# Substitutions in a minibinder against the TusC homolog of Vibrio vulnificus

Target sequence: MSQLTYLFRTAPHSHSSGREGVDALLAASAYCEAISVVFIGDGVYQLLAGQQTASILCKDYAPMFKLFDLYDIEHVYVCQQSLQQRGLTSEDLLIEVEVVDTAQLQGVLHNSAQLLSF

Starting binder: SRAELEAMVERLKKALRLLAEAARRMAREGEGVEEAERLIDVLAGFDSKSMRRMVEAGMSKASILEELRRVAEKLPPELRRKVEAVIRAFQ

Here is the predicted structure of the unmutated complex.
């Protein structure tokens, strides 16, 4: 089974990496049914809810994360350690996610046929 | 039948994705951002499990269409026309 993984690992900033990533993954969903999305490191800031600075930097594309279920994106993982190190919980995030530990993440990445980073 | 249920759900999803793409474009362009986000919030509420249950029960088309009608009243004309076209296609 071929799995395409979209890895979000950079903080929101003036560069459009996260916007390009979410646009690409929603478009790829038309061709690939085995898509995983992973937020790790500073990438967790791309999912922050509210009026924080990180949320403002994602304002024009953050609503797109809310469309994952409509596009049949079922596997959305967030690194537990990354949240803990930043003082965050899943309740701080825009969408419902699966919070996973390092071993689970290694399994997802190990099973990926292709990995794209943003 | 189950095959017919899944086909209807899939057709509805495709129509809703077209609306989502239009809303995403509007939000990206910076005009009507609040209205586009409101539509996205409505569309995000149609998760796959809820859609299947609604279609199976025979109530979901009316319920989904009614929520779309409510949001359409507050949309810019171009986006409103697209929403109304979807409503007509599934009545």
């Amino acid at each position: 089974m071929s799995q395409l993984t979209y890895l979000f690992r950079t903080a929101p900033h003036s560069h459009s990496s996260g916007r390009e990533g979410v646009d690409a993954l929603l478009a790829a969903s038309a061709y690939c049914e085995a898509i995983s999305v992973v937020f790790i490191g500073d990438g967790v800031y791309q999912l922050l809810a509210g009026q924080q600075t990180a949320s403002i930097l994602c304002k024009d594309y953050a609503p797109m994360f809310k469309l994952f279920d409509l596009y049949d994106i079922e596997h959305v993982y967030v690194c537990q350690q990354s949240l803990q190190q930043r003082g965050l919980t899943s309740e701080d995030l825009l969408i419902e996610v699966e919070v996973v530990d390092t071993a689970q993440l290694q399994g997802v990445l190990h099973n990926s046929a292709q990995l794209l980073s943003f | 039948s189950r095959a017919e249920l899944e086909a209807m759900v899939e057709r509805l999803k495709k129509a809703l994705r077209l609306l989502a793409e239009a809303a995403r474009r509007m939000a990206r362009e910076g005009e009507g951002v609040e209205e586009a986000e409101r539509l996205i919030d409505v569309l995000a509420g149609f998760d796959s499990k809820s859609m299947r249950r609604m279609v199976e029960a025979g109530m979901s088309k009316a319920s989904i269409l009614e929520e779309l009608r409510r949001v359409a009243e507050k949309l810019p004309p171009e986006l409103r026309r697209k929403v109304e076209a979807v409503i007509r296609a599934f009545q």

Every structure and every effect on binding described here comes from computation, not from an experiment.

## R17→T

What happens when threonine replaces R17 in the binder's first helix?

Prediction: The variant is predicted to bind far worse than the starting design, which serves as the baseline. R17 lies against the target's L70 and Y71, hydrogen-bonds with the backbone in that stretch and forms a salt bridge with D72. Threonine gives no reliable model of the complex, probably because a short, neutral side chain cannot combine these roles.

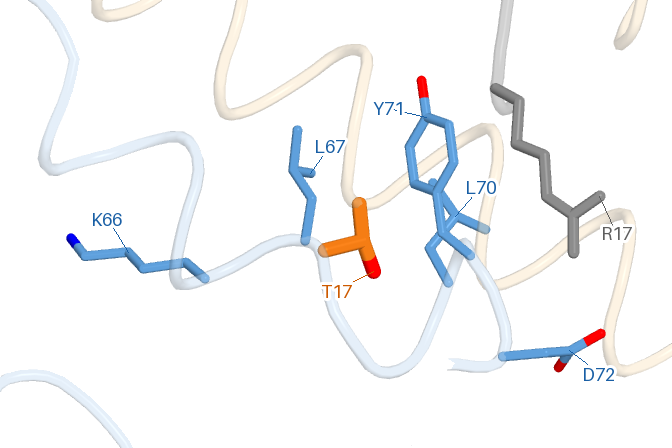
R17→T overlaid on the baseline pose near target L70, Y71 and D72, with the old side chain gray, the new one orange and target residues blue. These views use one predicted model apiece and draw its polar contacts as dashes; the text goes by what most predictions agree on, which may be fewer bonds.

## R24→N

How does asparagine fare at binder position 24, also in helix 1?

Prediction: Computed binding goes down sharply. R24 pairs with the target's D23, hydrogen-bonds to Y71 and rests on L26 and M64. The variant cannot be placed with confidence, but asparagine is plausibly too short and polar to cover those hydrophobic residues.

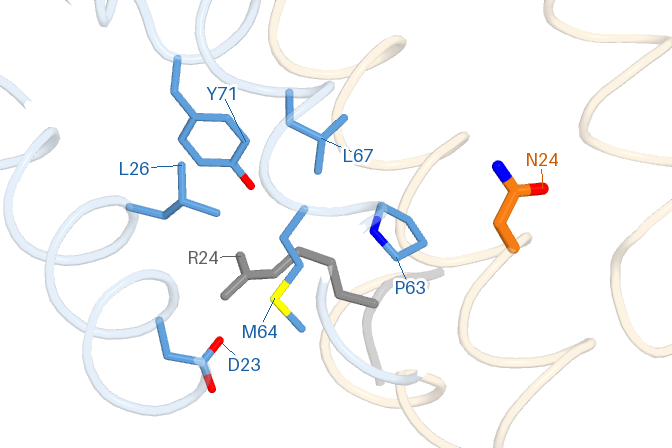
R24→N overlaid on the baseline pose, with target D23, L26, M64 and Y71.

## E21→R and I40→S

What follows from reversing a charge in helix 1 while placing serine in helix 2?

Prediction: The pair is predicted to impair binding severely. Binder E21 only grazes the target's Y71, whereas I40 covers P63 and L67. Losing that hydrophobic cover is a plausible cause, but no dependable pose emerges and neither substitution is tested alone.

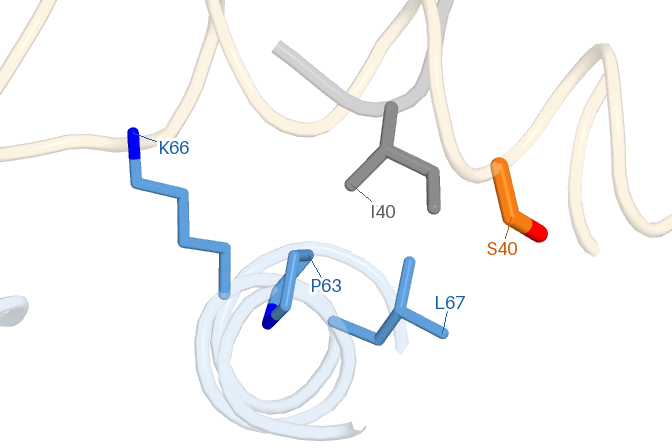
I40→S with target P63, K66 and L67.

## R17→Y

Can tyrosine stand in for the binder's R17?

Prediction: This variant is predicted to bind much worse, and its position on the target is uncertain. Tyrosine offers a large ring but no positive charge for the target's D72. Bulk alone appears insufficient to replace arginine.

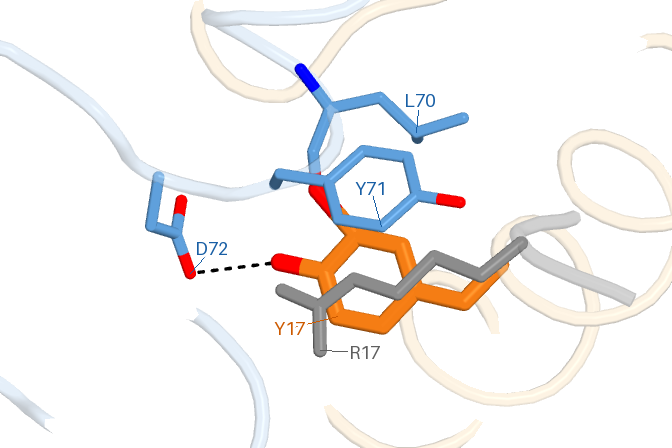
R17→Y with target L70, Y71 and D72.

## A44→Q and F46→K

What do two polar substitutions in helix 2 do?

Prediction: Computed binding falls steeply, with no trustworthy pose. In the baseline, binder A44 sits against the target's K66, while F46 hardly reaches D69. These modest contacts do not explain the loss. Removing phenylalanine might disturb the binder's own fold, though the two effects cannot be separated.

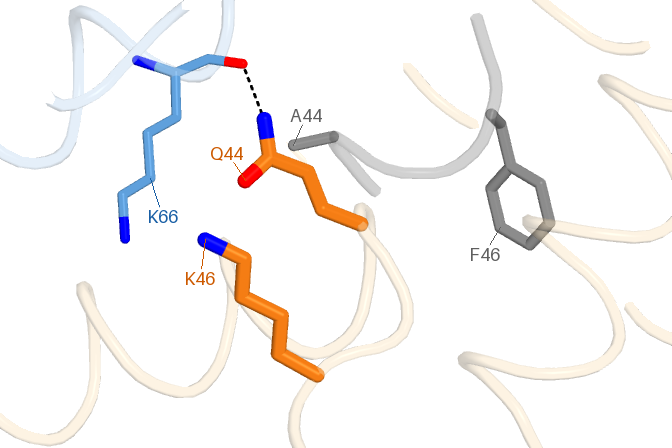
A44→Q and F46→K with target K66.

## D47→G and S50→K

How does binding respond to glycine in the loop before helix 3 and lysine within that helix?

Prediction: The pair is predicted to improve binding. Binder D47 presses against the target's D69, putting like charges together. G47 only skims D69 and L70, and K50 brushes D69 where serine had no lasting contact. Binder K49 now lies against D69 and hydrogen-bonds to it through its backbone, while K13 gains contact with L70.

Less repulsion and more positive charge near D69 may both help, but neither substitution can take sole credit. Both are carried forward in the new baseline.

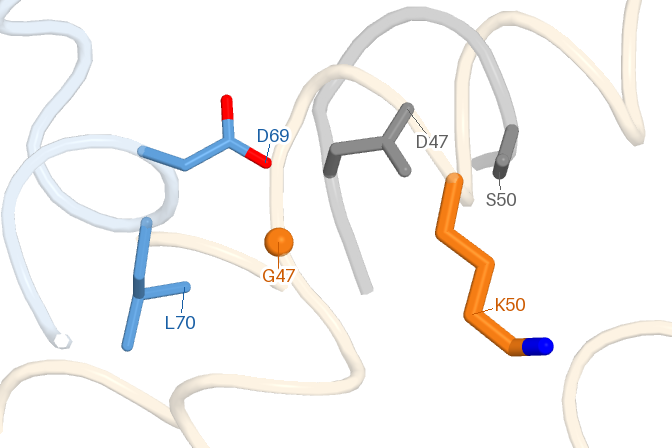
D47→G and S50→K with target D69 and L70.

## A62→S

Does adding a hydroxyl group in the binder's fourth helix matter?

Prediction: Computed binding is essentially unchanged. Neither alanine nor serine at position 62 keeps contact with the target, so the hydroxyl has no partner there. The baseline keeps alanine.

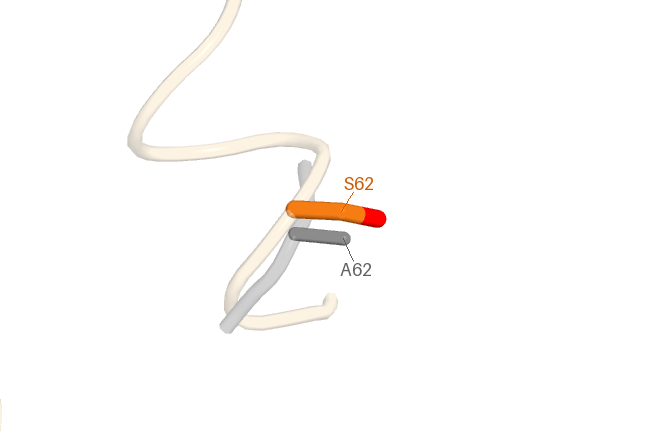
A62→S, with no target residue near enough to draw.

## R17→A and S48→K

What results from alanine at 17 together with lysine in helix 3?

Prediction: The variant is predicted to bind far worse, and no convincing complex forms in the model. Alanine lacks the reach and charge that binder R17 brings to the target's L70, Y71 and D72. Lysine also removes the hydroxyl of S48, a residue that hydrogen-bonds to D69 and D72. Earlier substitutions make the loss of R17 a likely contributor, leaving the effect of K48 unknown.

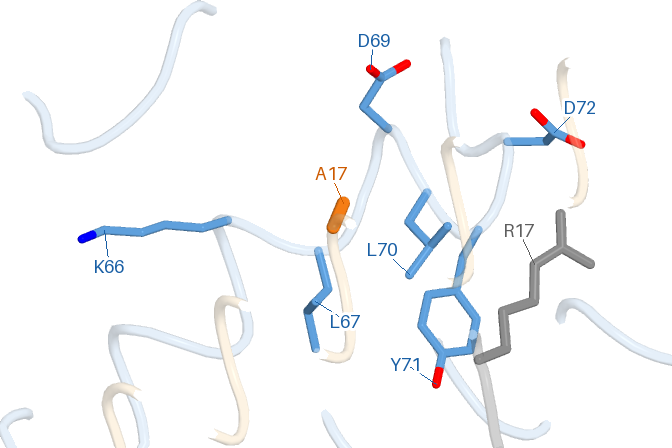
R17→A overlaid on the baseline pose, with target D69, L70, Y71 and D72.

## E21→S

What if binder E21 in helix 1 becomes a small, neutral residue?

Prediction: Computed binding stays about level. Serine, like glutamate, makes only glancing contact with the target's Y71, suggesting that this position contributes little. A salt bridge appears between binder K49 and target E96 without a net benefit, and the substitution is not kept.

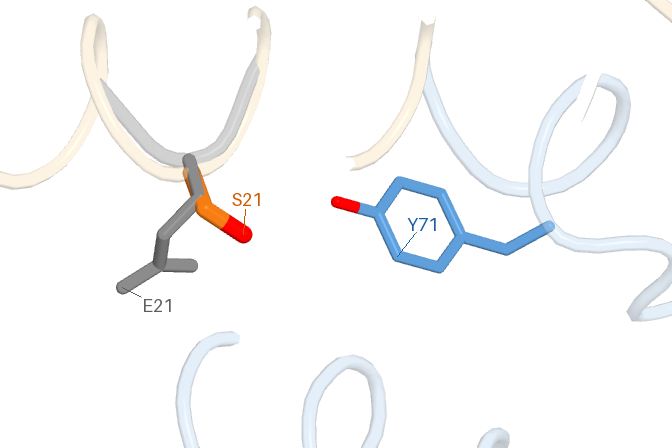
E21→S with target Y71.

## A27→L

What does leucine do in place of the binder's A27 in helix 1?

Prediction: Computed binding goes up. Alanine scarcely touches the target's D60, whereas leucine extends onto P63 and M64. Its branched hydrocarbon side chain probably buries nonpolar surface that alanine leaves uncovered. Binder E37 also gains a salt bridge with target K66. L27 joins G47 and K50 in the baseline.

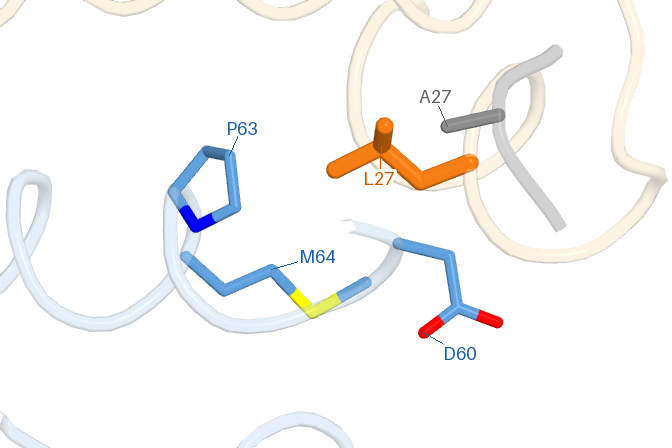
A27→L with target D60, P63 and M64.

## L16→W

How does tryptophan compare with leucine at binder position 16 in helix 1?

Prediction: The substitution is predicted to impair binding. Both side chains rest on the target's L70, so the larger ring finds no new partner. Binder K13 loses its contact with L70, and S48 exchanges a backbone-to-backbone hydrogen bond with target D69 for other contacts there. The added bulk may nudge neighboring residues out of place.

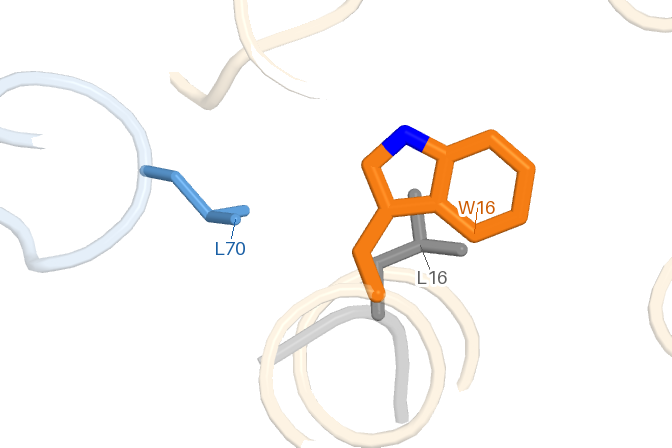
L16→W with target L70.

## A44→W

What happens with tryptophan at binder position 44 in helix 2?

Prediction: The variant is predicted to bind about as well as the baseline. W44 keeps alanine's contact with the target's K66 and also reaches I95, while binder L43 meets L67 and L70. However, the salt bridge from binder E37 to K66 disappears, as does the backbone hydrogen bond from K50 to D69. There is room for a large residue, but gains and losses seem to cancel. A44 stays.

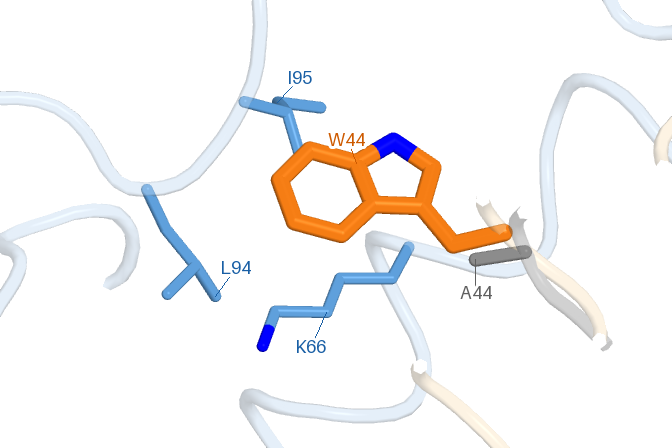
A44→W with target K66, L94 and I95.

## R24→F

Can phenylalanine take over from the binder's R24?

Prediction: Computed binding hardly changes. F24 gives up arginine's polar bonds to the target's D23 and Y71 but retains contact with L26, M64 and L67. Binder R28 picks up target R19, while A20, L27 and E37 lose some packing. Set beside the asparagine variant, this suggests that reaching the hydrophobic patch matters more here than carrying a charge. The baseline retains R24.

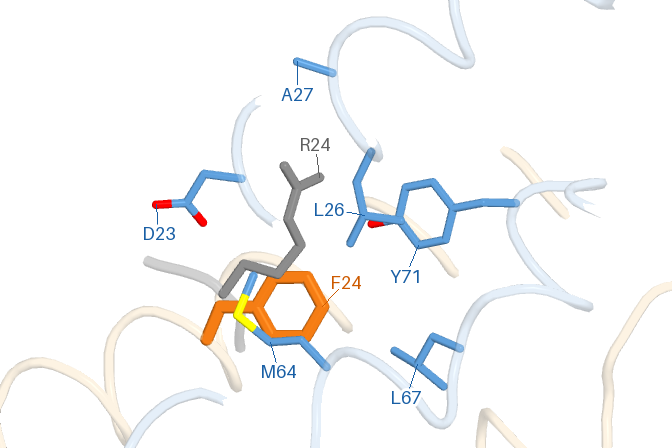
R24→F with target D23, L26, M64, L67 and Y71.

## L27→F and K49→Y

What is the effect of aromatic residues at 27 in helix 1 and 49 in helix 3?

Prediction: Together they are predicted to impair binding greatly. Binder L27 covers the target's P63 and M64, and K49 engages D69, but neither replacement holds a stable contact. Binder R24 also loses target L67, and E37 its salt bridge with K66. The rings may fit poorly and shift the binder, though either could be responsible.

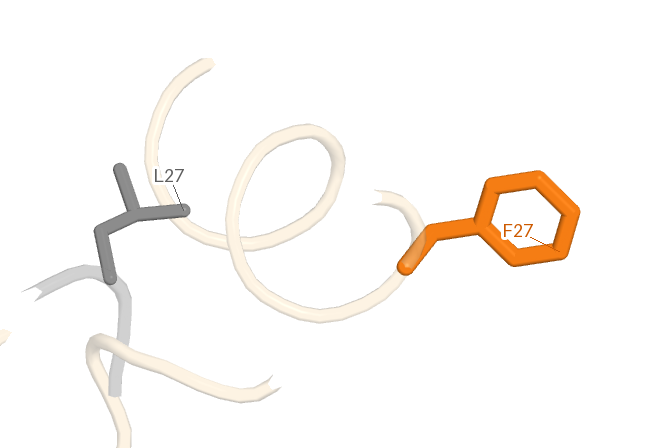
L27→F, with the baseline binder overlaid on the new pose and no target residue near enough to draw.

## L27→Q

How does a polar side chain of similar size fare at binder position 27?

Prediction: Computed binding drops heavily, and the model settles on no reliable pose. Glutamine would bring an amide to where leucine meets the target's P63 and M64. That nonpolar surface probably offers little to repay the amide for giving up water.

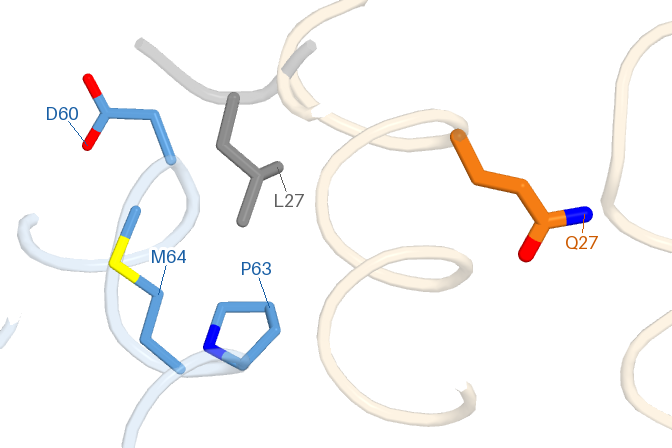
L27→Q overlaid on the baseline pose, with target D60, P63 and M64.

## L27→K

And what about lysine at the same position?

Prediction: This variant is predicted to bind worse. K27 still lies against the target's M64 and hydrogen-bonds to the backbone of D60, but it loses P63. The salt bridges from binder R28 to D23 and from E37 to K66 also vanish. Lysine's hydrocarbon stem may partly mimic leucine, which could explain why the loss is milder than with glutamine.

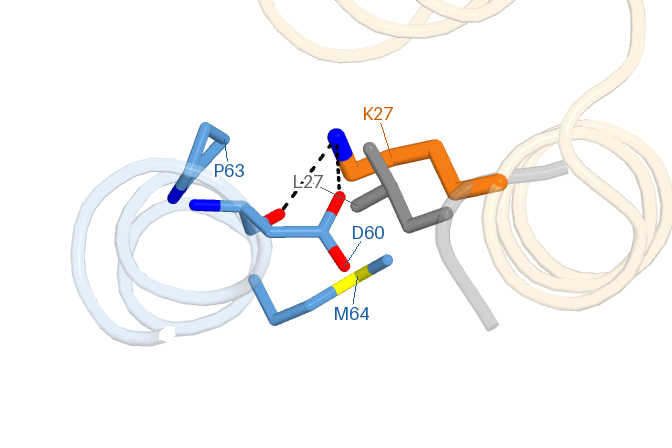
L27→K with target D60, P63 and M64.

## R17→S and I40→R

What if the binder trades arginine for serine at 17 and takes arginine at 40?

Prediction: The pair is predicted to bind much worse. S17 touches only the target's L70, giving up Y71, D72 and the hydrogen bonds. R40 keeps P63 and L67 and exchanges K66 for M64, placing a charge on a largely nonpolar surface. Binder E21 gains contact with Y71, but A20, L27 and E37 lose packing. Either substitution could contribute to the decline.

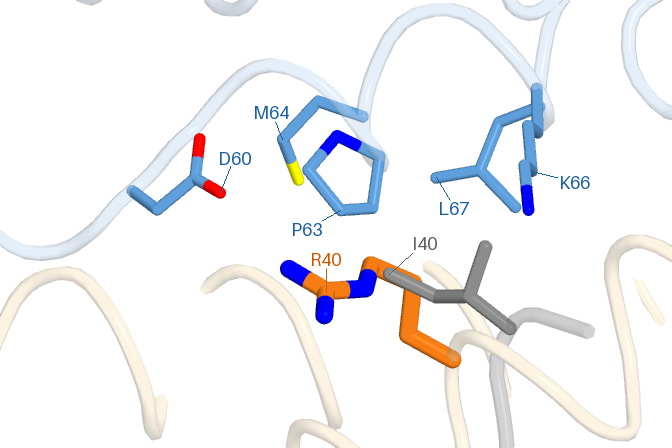
I40→R with target P63, M64, K66 and L67.

## R17→W and L27→A

How does tryptophan at 17 combine with a return to alanine at 27?

Prediction: Computed binding goes down. Binder W17 rests on the target's Y71, as E21 now does too, but loses arginine's links to L70 and D72. Binder A27 only brushes M64, and E37 no longer pairs with K66. Since leucine is already favored over alanine at 27, the share of the loss due to tryptophan is unclear.

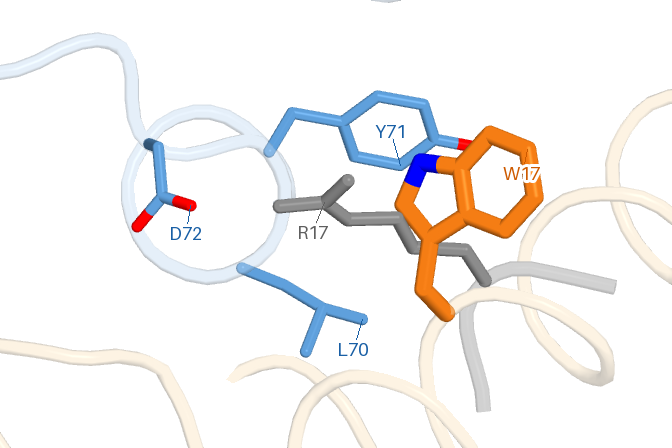
R17→W with target L70, Y71 and D72.

## The resulting design and what the target favors

The best design overall carries A27→L, D47→G and S50→K. It is predicted to bind far better than the starting binder, with a confidently modelled interface.

Final sequence: SRAELEAMVERLKKALRLLAEAARRMLREGEGVEEAERLIDVLAGFGSKKMRRMVEAGMSKASILEELRRVAEKLPPELRRKVEAVIRAFQ

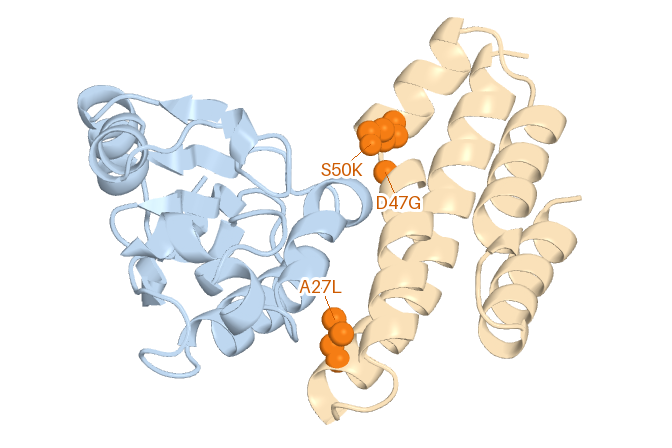
The final complex, with the target pale blue, the binder pale orange and side chains that differ from the start as orange spheres.

The predictions favor hydrophobic cover over the target's L26, P63, M64, L67, L70 and Y71, supplied by binder positions 16, 17, 20, 24, 27 and 40. Leucine is preferred to tryptophan at 16, and to alanine, glutamine or lysine at 27. Position 24 appears to need a large side chain with nonpolar surface, either arginine or phenylalanine. Isoleucine is the safest choice at 40, although its replacements appear only in pairs.

Around that patch, the predictions favor complementary charges. Binder R17 combines packing with a salt bridge to target D72, and every variant lacking it has lower computed binding. Binder K13 also pairs with D72, R24 and R28 with D23, E37 and D41 with K66, and R53 with E96. Near target D69, G47 and K50 are favored together, with binder residues 48 to 50 supplying backbone hydrogen bonds.

The models argue against replacing R17, putting short or polar side chains over the hydrophobic patch, and probably leaving an acidic residue against the target's D69. Serine at 21 or 62 and tryptophan at 44 are tolerated but bring no predicted gain.